The antibody Fv described here covers a mostly helical surface of a transcriptional regulator from Bacillales. The site follows a helical stretch rich in acidic residues and lysines toward the C-terminus, and also takes in part of an earlier helix and the loop that follows it.

Target sequence: MQNEQRTQLNVRLQKETLQKLDEIVEYYQENTKIGRIYKADVLADIIEKSYEVMKKQKSINARKF

Starting Fv: VH: QVQLVQSGAEVKKPGASVKVSCKASGYDSASDVLNWMRQAPGQGLEWMGWIMEENGNTTYADKFQGRVTFTLDTSISTAYMELSRLRSDDTAVYYCARYNFYQFNLEYWGQGTLVTVSS VL: DVVMTQSPLSLPVTLGQPASISCRSSQSLRLSKIFSFLHWYLQKPGQSPQLLIYLGFNRYSGVPDRFSGSGSGTDFTLKISRVEAEDVGVYYCMQSKTDPLTFGQGTKLEIK

The two are predicted to dock like this:
Amino acid sequence: MQNEQRTQLNVRLQKETLQKLDEIVEYYQENTKIGRIYKADVLADIIEKSYEVMKKQKSINARKF
Amino acid sequence: QVQLVQSGAEVKKPGASVKVSCKASGYDSASDVLNWMRQAPGQGLEWMGWIMEENGNTTYADKFQGRVTFTLDTSISTAYMELSRLRSDDTAVYYCARYNFYQFNLEYWGQGTLVTVSS
Amino acid sequence: DVVMTQSPLSLPVTLGQPASISCRSSQSLRLSKIFSFLHWYLQKPGQSPQLLIYLGFNRYSGVPDRFSGSGSGTDFTLKISRVEAEDVGVYYCMQSKTDPLTFGQGTKLEIK
């Protein structure tokens, strides 16, 4: 398991989208006791959750194979 | 509001089969995953497996593989769990529960169905 | 299979006093730095289980704020700040990271 390695992702997002990300970071910071929460932590969480949903959806769509 | 209503209590002899129904109402979702659990008297909860309502795909816990079958009748929004070759240690309350994709847990539970297996 | 171990198994509490229940998993339940595949249920006498806390610390809709969840990785705690009569029942932790879904043994909370 390679969970200690990080690579950089550079993207351009609308300002409104970035503001929403900042709001999510603040919400989690206020509601957890796990130390400093960064934008990368929130993005990783969103991706992990979306990946789990995708796996369930692929199982549904693969029903006849 | 989602409700899961299960069939009534059953008394069976060893070697028989039982079929428990679980009818969904109140909220309609095209992509539900229905889980089945049981709880022996005075004991904890034991997962039996799940069925995808969209396509009927199933996963069974190893302990029940070969004895349990999950089926659907989508025309009446009802799922079924059939357990065969019953033994006295199959006496339990059987639950259906609906999986929530955003919480990754069992959000809505049926009221339970007591199945008693005795000579 | 992920083994879920609760302590204590029996928890007599005086009304108005705090209660704390521990849950340990045999494997990490990490979803992300923030969330875990760990949930808490209450089964009141004669009822089916009801969801209290999901993904480690999120209170389910309608759950009073006297209930809180914490922990990460393999060690988790449910706390009740002031126990009320309606809190009586059996508390279960549950993991949803991998099939089979597995529950702790249960902690029976009762008023002494």

Numbering runs sequentially along each chain and follows no antibody scheme. Nothing was measured experimentally; all structures and binding effects are computational predictions.

In the starting model, CDR-L1 lies against target Y28, I34 and the stretch from D41 to E52, with a salt bridge between light K33 and target D41. CDR-L2 meets target N31 and T32, CDR-H3 covers target K49, E52 and K56, and CDR-H2 reaches target I60. Each variant is compared with the parent sequence, the best design up to that point, and only a substitution that improves on it is carried forward.

The predicted outcome of light L55->R is a loss in binding to the target. This CDR-L2 leucine only grazes target K49, and the arginine variant cannot be placed on the target with confidence. A longer, positively charged side chain beside a lysine may be unfavorable in both shape and charge.

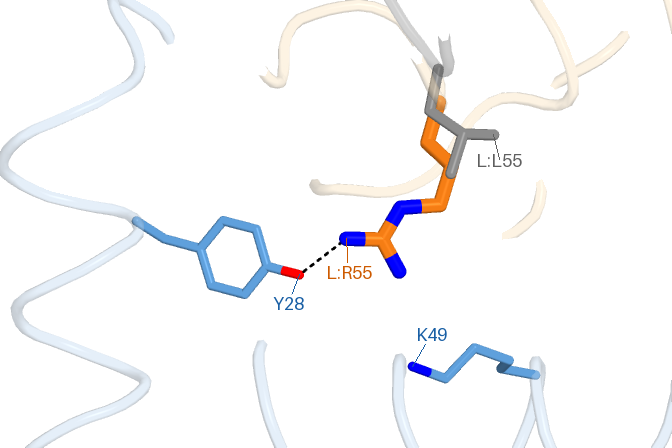
Light L55->R near target Y28 and K49, with the old side chain in gray, the new one in orange and target residues in blue. Each close-up shows one of several predicted models, with close polar atoms joined by dashes; some don't hold up in repeat predictions, and the text doesn't count them.

The effect of heavy F104->P on modelled binding is strongly negative. In the parent sequence, this CDR-H3 ring rests against target K49 and E52, whose side chains offer nonpolar carbon beneath their charged tips. The variant yields no reliable complex. Proline removes the aromatic surface and restricts the backbone, and either change could contribute.

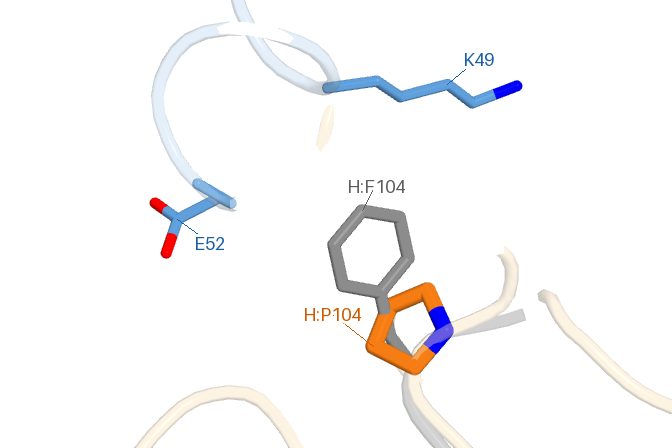
Heavy F104->P, overlaid on the parent pose, with target K49 and E52.

For light I34->V, predicted affinity is compromised. The CDR-L1 isoleucine sits in a largely hydrophobic patch formed by target Y28, I34, D41 and V42. Valine keeps the branching but is one carbon smaller, so it may underfill the patch, although the variant's placement is too uncertain to show this.

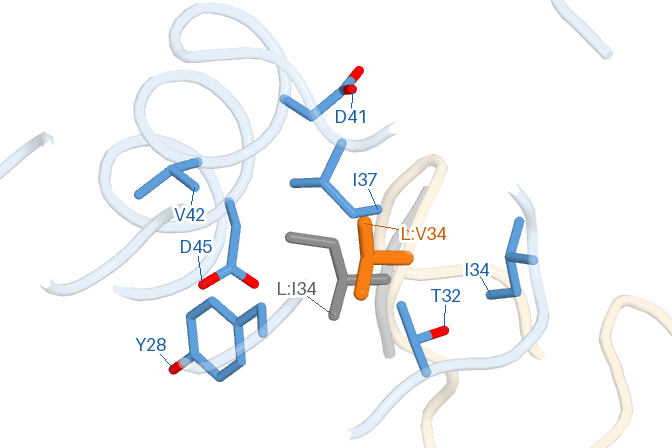
Light I34->V among target Y28, I34, I37, D41 and V42.

Light L31->D is flagged for a steep fall in computed affinity. The CDR-L1 leucine lies across target E48 and K49, and no dependable binding geometry emerges once it is replaced. Aspartate offers less nonpolar surface and would bring a negative charge close to target D45 and E48, both plausible costs.

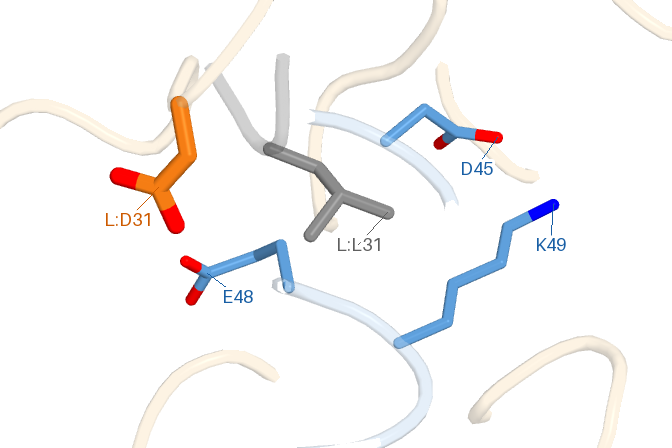
Light L31->D beside target D45, E48 and K49.

Should light F57->H be made, recognition of the target is expected to continue essentially unaltered. In CDR-L2, phenylalanine touches target N31 and T32, whereas histidine keeps only T32. Elsewhere, the heavy T58 backbone gains a hydrogen bond to target R63, and heavy N55 loses one to the backbone of target I60. The position appears to tolerate a smaller, more polar ring, but the parent sequence is retained.

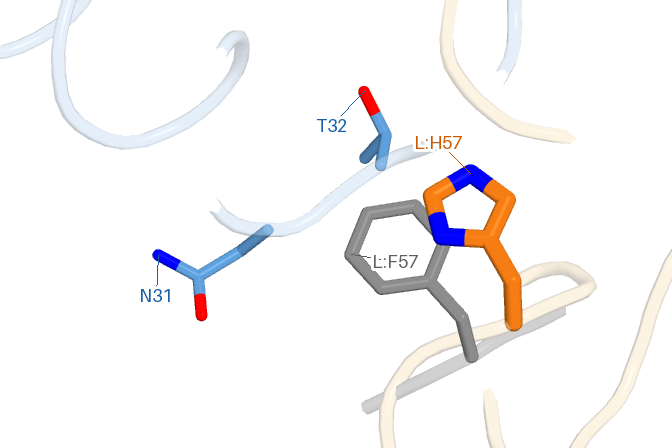
Light F57->H with target N31 and T32.

The outcome of heavy F104->H is a large predicted loss of binding. No trustworthy model shows histidine taking over the phenylalanine's contacts with target K49 and E52. Since histidine lacks proline's backbone restriction, the two results together suggest that the size and hydrophobicity of the side chain matter here.

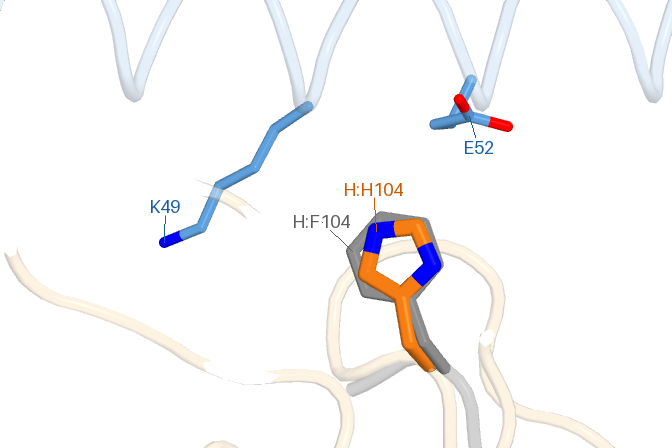
Heavy F104->H with target K49 and E52.

The computed effect of heavy D32->R on binding is positive. Neither residue at this CDR-H1 position makes a persistent contact with the target, although heavy F101 gains packing against target Q57. The charge reversal may act indirectly, perhaps through the seating of CDR-H3, but the contacts do not establish a mechanism. This variant becomes the parent sequence.

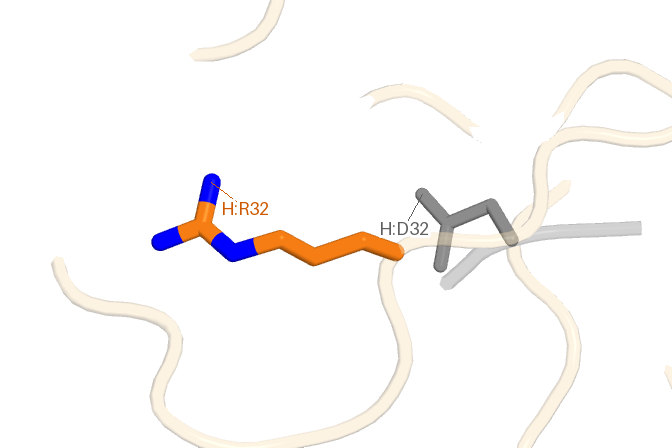
Heavy D32->R, with no target residue close enough to be drawn.

With light R30->Q, modelled affinity is reduced. Neither arginine nor glutamine engages the target steadily from this CDR-L1 position, yet nearby light I34 loses its contact with target I34. Arginine may help to position the loop or contribute a longer-range electrostatic attraction.

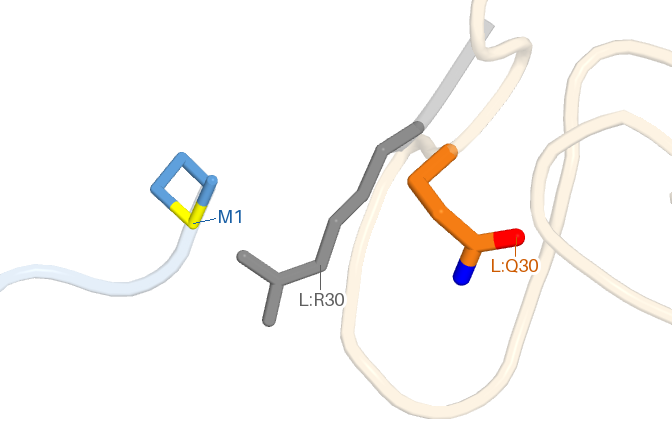
Light R30->Q with target M1.

Light L55->V registers a drop in predicted affinity. The leucine's marginal contact with target K49 disappears, and heavy N57 loses a hydrogen bond to the backbone of target A62, while heavy Y102 gains packing against target V53. With arginine and valine both disfavored, leucine's particular shape may support the interface more than its slight direct contact implies.

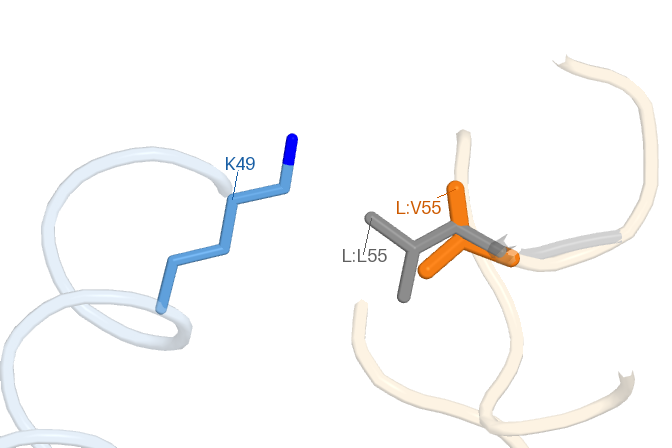
Light L55->V near target K49.

If heavy Y99->N is made, recognition of the target is predicted to deteriorate sharply. The CDR-H3 tyrosine lies against target K56, and the variant has no well-defined bound arrangement. A short, polar amide probably cannot replace the broad face that an aromatic ring presents to a lysine side chain.

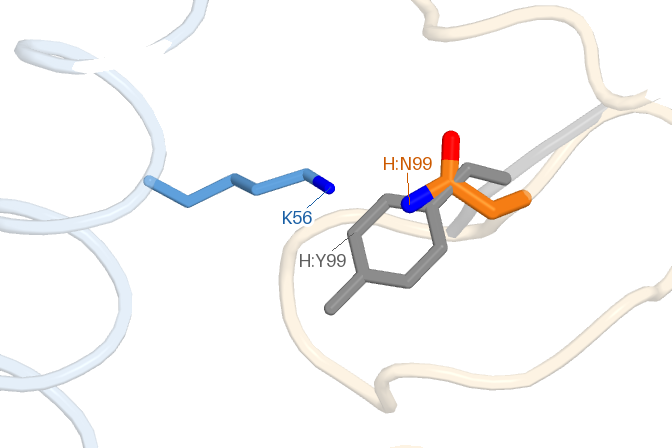
Heavy Y99->N, overlaid on the parent pose, with target K56.

The modelled outcome of light S32->F is weaker binding. This CDR-L1 serine hydrogen-bonds to target D45, whereas phenylalanine spreads over target A44, D45 and E48 without that bond. The light K33 backbone gains a hydrogen bond to target D45, and heavy E54 and Y102 gain contacts with target I60 and V53, respectively. However, heavy V33, W50 and N57 all lose their interactions with target I60. The bulky ring seems to sacrifice a useful polar contact and shift the fit at the other end of the site.

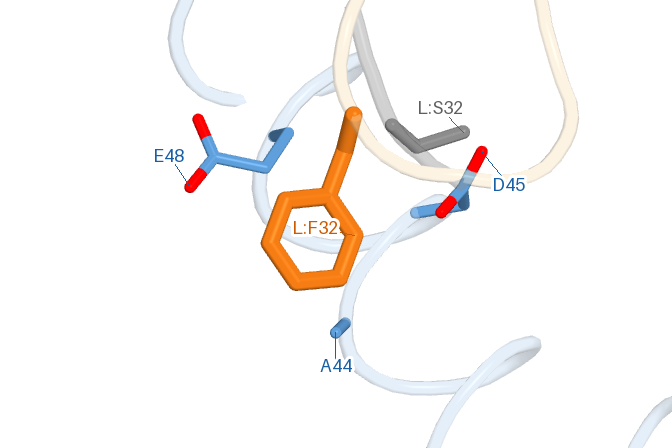
Light S32->F against target A44, D45 and E48.

The effect of heavy F101->S on predicted binding is negative. In the parent sequence, this CDR-H3 phenylalanine spans target K56, Q57 and I60, while serine merely brushes target V53. Heavy V33 and W50 also lose contact with target I60, and heavy N57 no longer bonds to the backbone of target A62. Nonpolar bulk here may therefore support the neighboring contacts as well as its own.

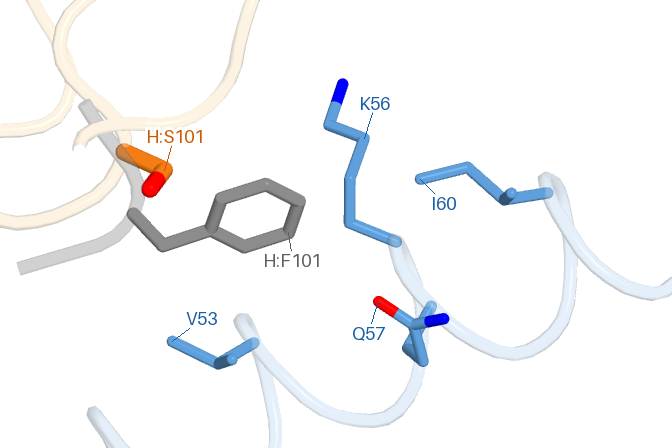
Heavy F101->S with target V53, K56, Q57 and I60.

For light I34->A, computed affinity is severely compromised. Only a methyl group remains to face the patch around target Y28 and V42, and the variant cannot be positioned reliably. The loss is larger than that seen with valine, consistent with a penalty that grows as this side chain shrinks.

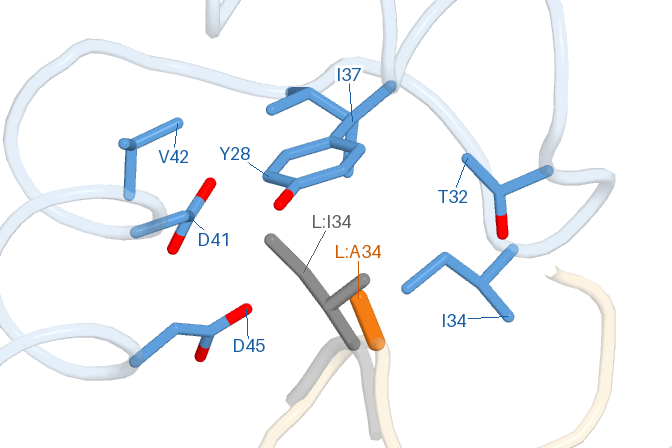
Light I34->A among target Y28, I34, I37, D41 and V42.

Heavy F104->L is flagged for lower predicted affinity. The phenylalanine contacts target K49, E52 and V53 in the current parent sequence, while the leucine variant's binding mode is unresolved. Leucine costs less than proline or histidine did, suggesting that hydrophobicity meets part of the requirement and that a broad, flat ring supplies the rest.

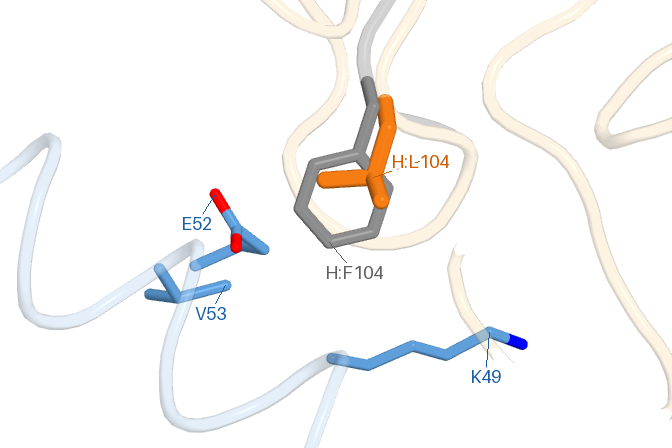
Heavy F104->L with target K49, E52 and V53.

Should heavy F101->I be made, recognition of the target is expected to improve. Isoleucine keeps the contacts with target K56 and Q57 but gives up target I60, and adjacent heavy Y102 gains packing against target V53. Read alongside the serine variant, this suggests a need for a sizeable nonpolar residue, with a branched one perhaps letting CDR-H3 settle better than a ring does. The substitution joins heavy D32->R in the parent sequence.

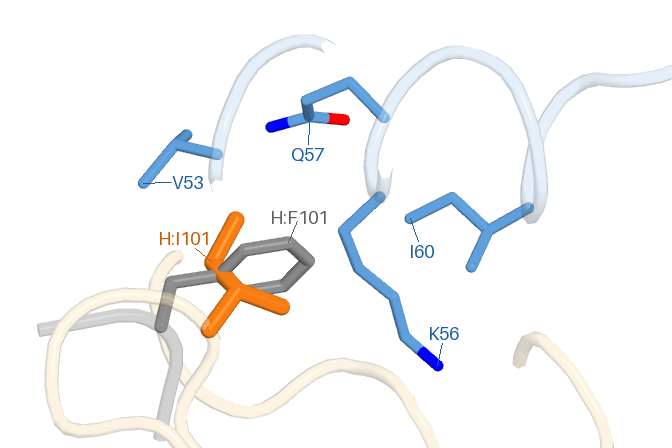
Heavy F101->I with target V53, K56, Q57 and I60.

The predicted outcome of light F35->S is a gain in binding to the target. The CDR-L1 phenylalanine rests on target Y28, D45 and K49, whereas serine forms hydrogen bonds to D45 and K49. Neighboring light I34 gains contacts with target I37, D41 and D45 while losing target I34. A hydroxyl can both donate and accept hydrogen bonds, which probably suits this oppositely charged pair, and its small size may let the loop sit closer. This substitution is also carried forward.

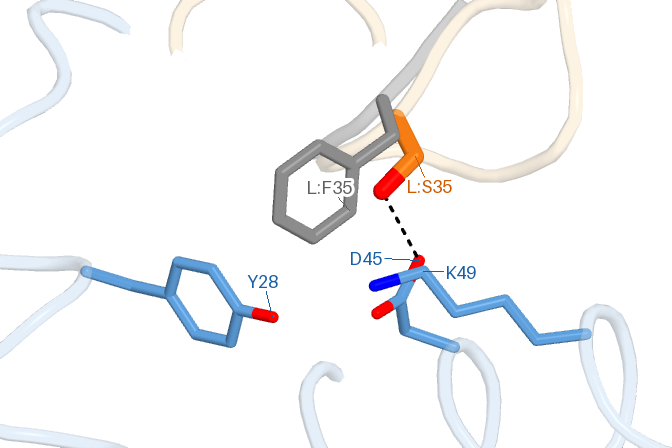
Light F35->S beside target Y28, D45 and K49.

The effect of light I34->L on computed binding is about neutral. Leucine touches the same target residues as isoleucine now does: Y28, I37, D41, V42 and D45. Unlike valine and alanine, it preserves side-chain volume, which appears to matter more here than the position of the branch. The parent sequence keeps isoleucine.

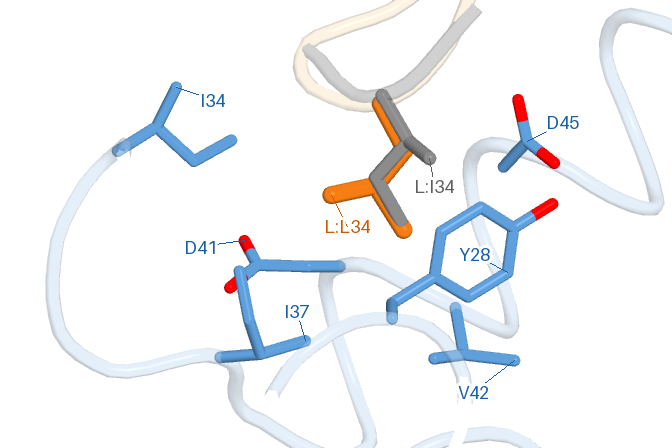
Light I34->L among target Y28, I37, D41, V42 and D45.

For light L31->K, predicted affinity is greatly reduced. Lysine retains the leucine's packing against target E48 and K49, and adds both a salt bridge to target D45 and a hydrogen bond to that residue's backbone. Light I34 regains contact with target I34, while heavy N55 loses its hydrogen bond to target N61. These contacts do not explain so large a loss. Because aspartate also fares badly, the cost of removing water from a charge of either sign may be responsible.

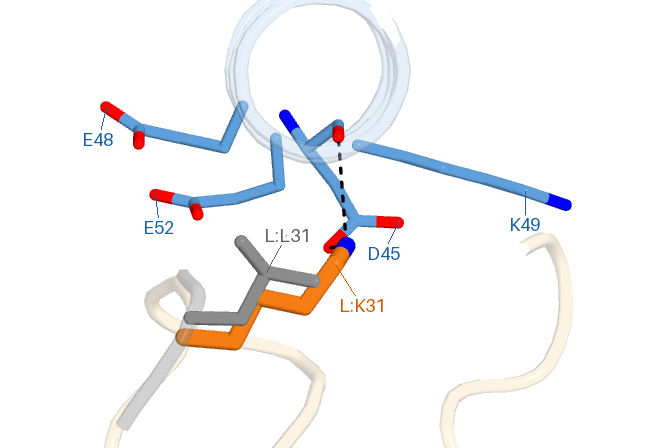
Light L31->K with target D45, E48, K49 and E52.

The best design overall carries heavy D32->R + heavy F101->I + light F35->S. It is predicted to bind far better than the starting Fv, and its interface is modelled with confidence.

Final Fv: VH: QVQLVQSGAEVKKPGASVKVSCKASGYDSASRVLNWMRQAPGQGLEWMGWIMEENGNTTYADKFQGRVTFTLDTSISTAYMELSRLRSDDTAVYYCARYNIYQFNLEYWGQGTLVTVSS VL: DVVMTQSPLSLPVTLGQPASISCRSSQSLRLSKISSFLHWYLQKPGQSPQLLIYLGFNRYSGVPDRFSGSGSGTDFTLKISRVEAEDVGVYYCMQSKTDPLTFGQGTKLEIK

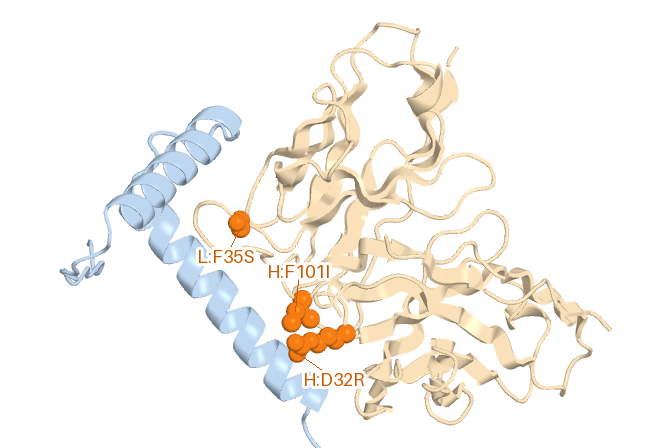
The final complex, with the target in pale blue, the Fv in pale orange and the side chains that differ from the start as orange spheres.

Taken together, the predictions favor a binder that covers much of this charged helical surface with uncharged side chains. In the heavy chain, they favor phenylalanine at 104 over target K49, E52 and V53, tyrosine at 99 against target K56, and a branched hydrophobic residue, isoleucine, at 101 against target K56 and Q57. Heavy V33, W50 and M52 gather around target I60, with heavy N55 and N57 bonding to its backbone, although these positions were not varied.

In the light chain, the predictions favor leucine at 31 over target E48 and K49, and isoleucine or leucine at 34 in the patch around target Y28, I37 and V42. Small hydrogen-bonding serines at light 32 and 35 suit target D45, next to the retained salt bridge from light K33 to target D41. Light 57 accepts either phenylalanine or histidine. Arginine at heavy 32 and light 30, and leucine at light 55, are preferred despite little or no direct contact.

The models disfavor a charge at light 31, a smaller side chain at light 34 and phenylalanine at light 32 or 35. They also disfavor a small polar residue at heavy 99 or 101, and every replacement tried for the phenyl ring at heavy 104.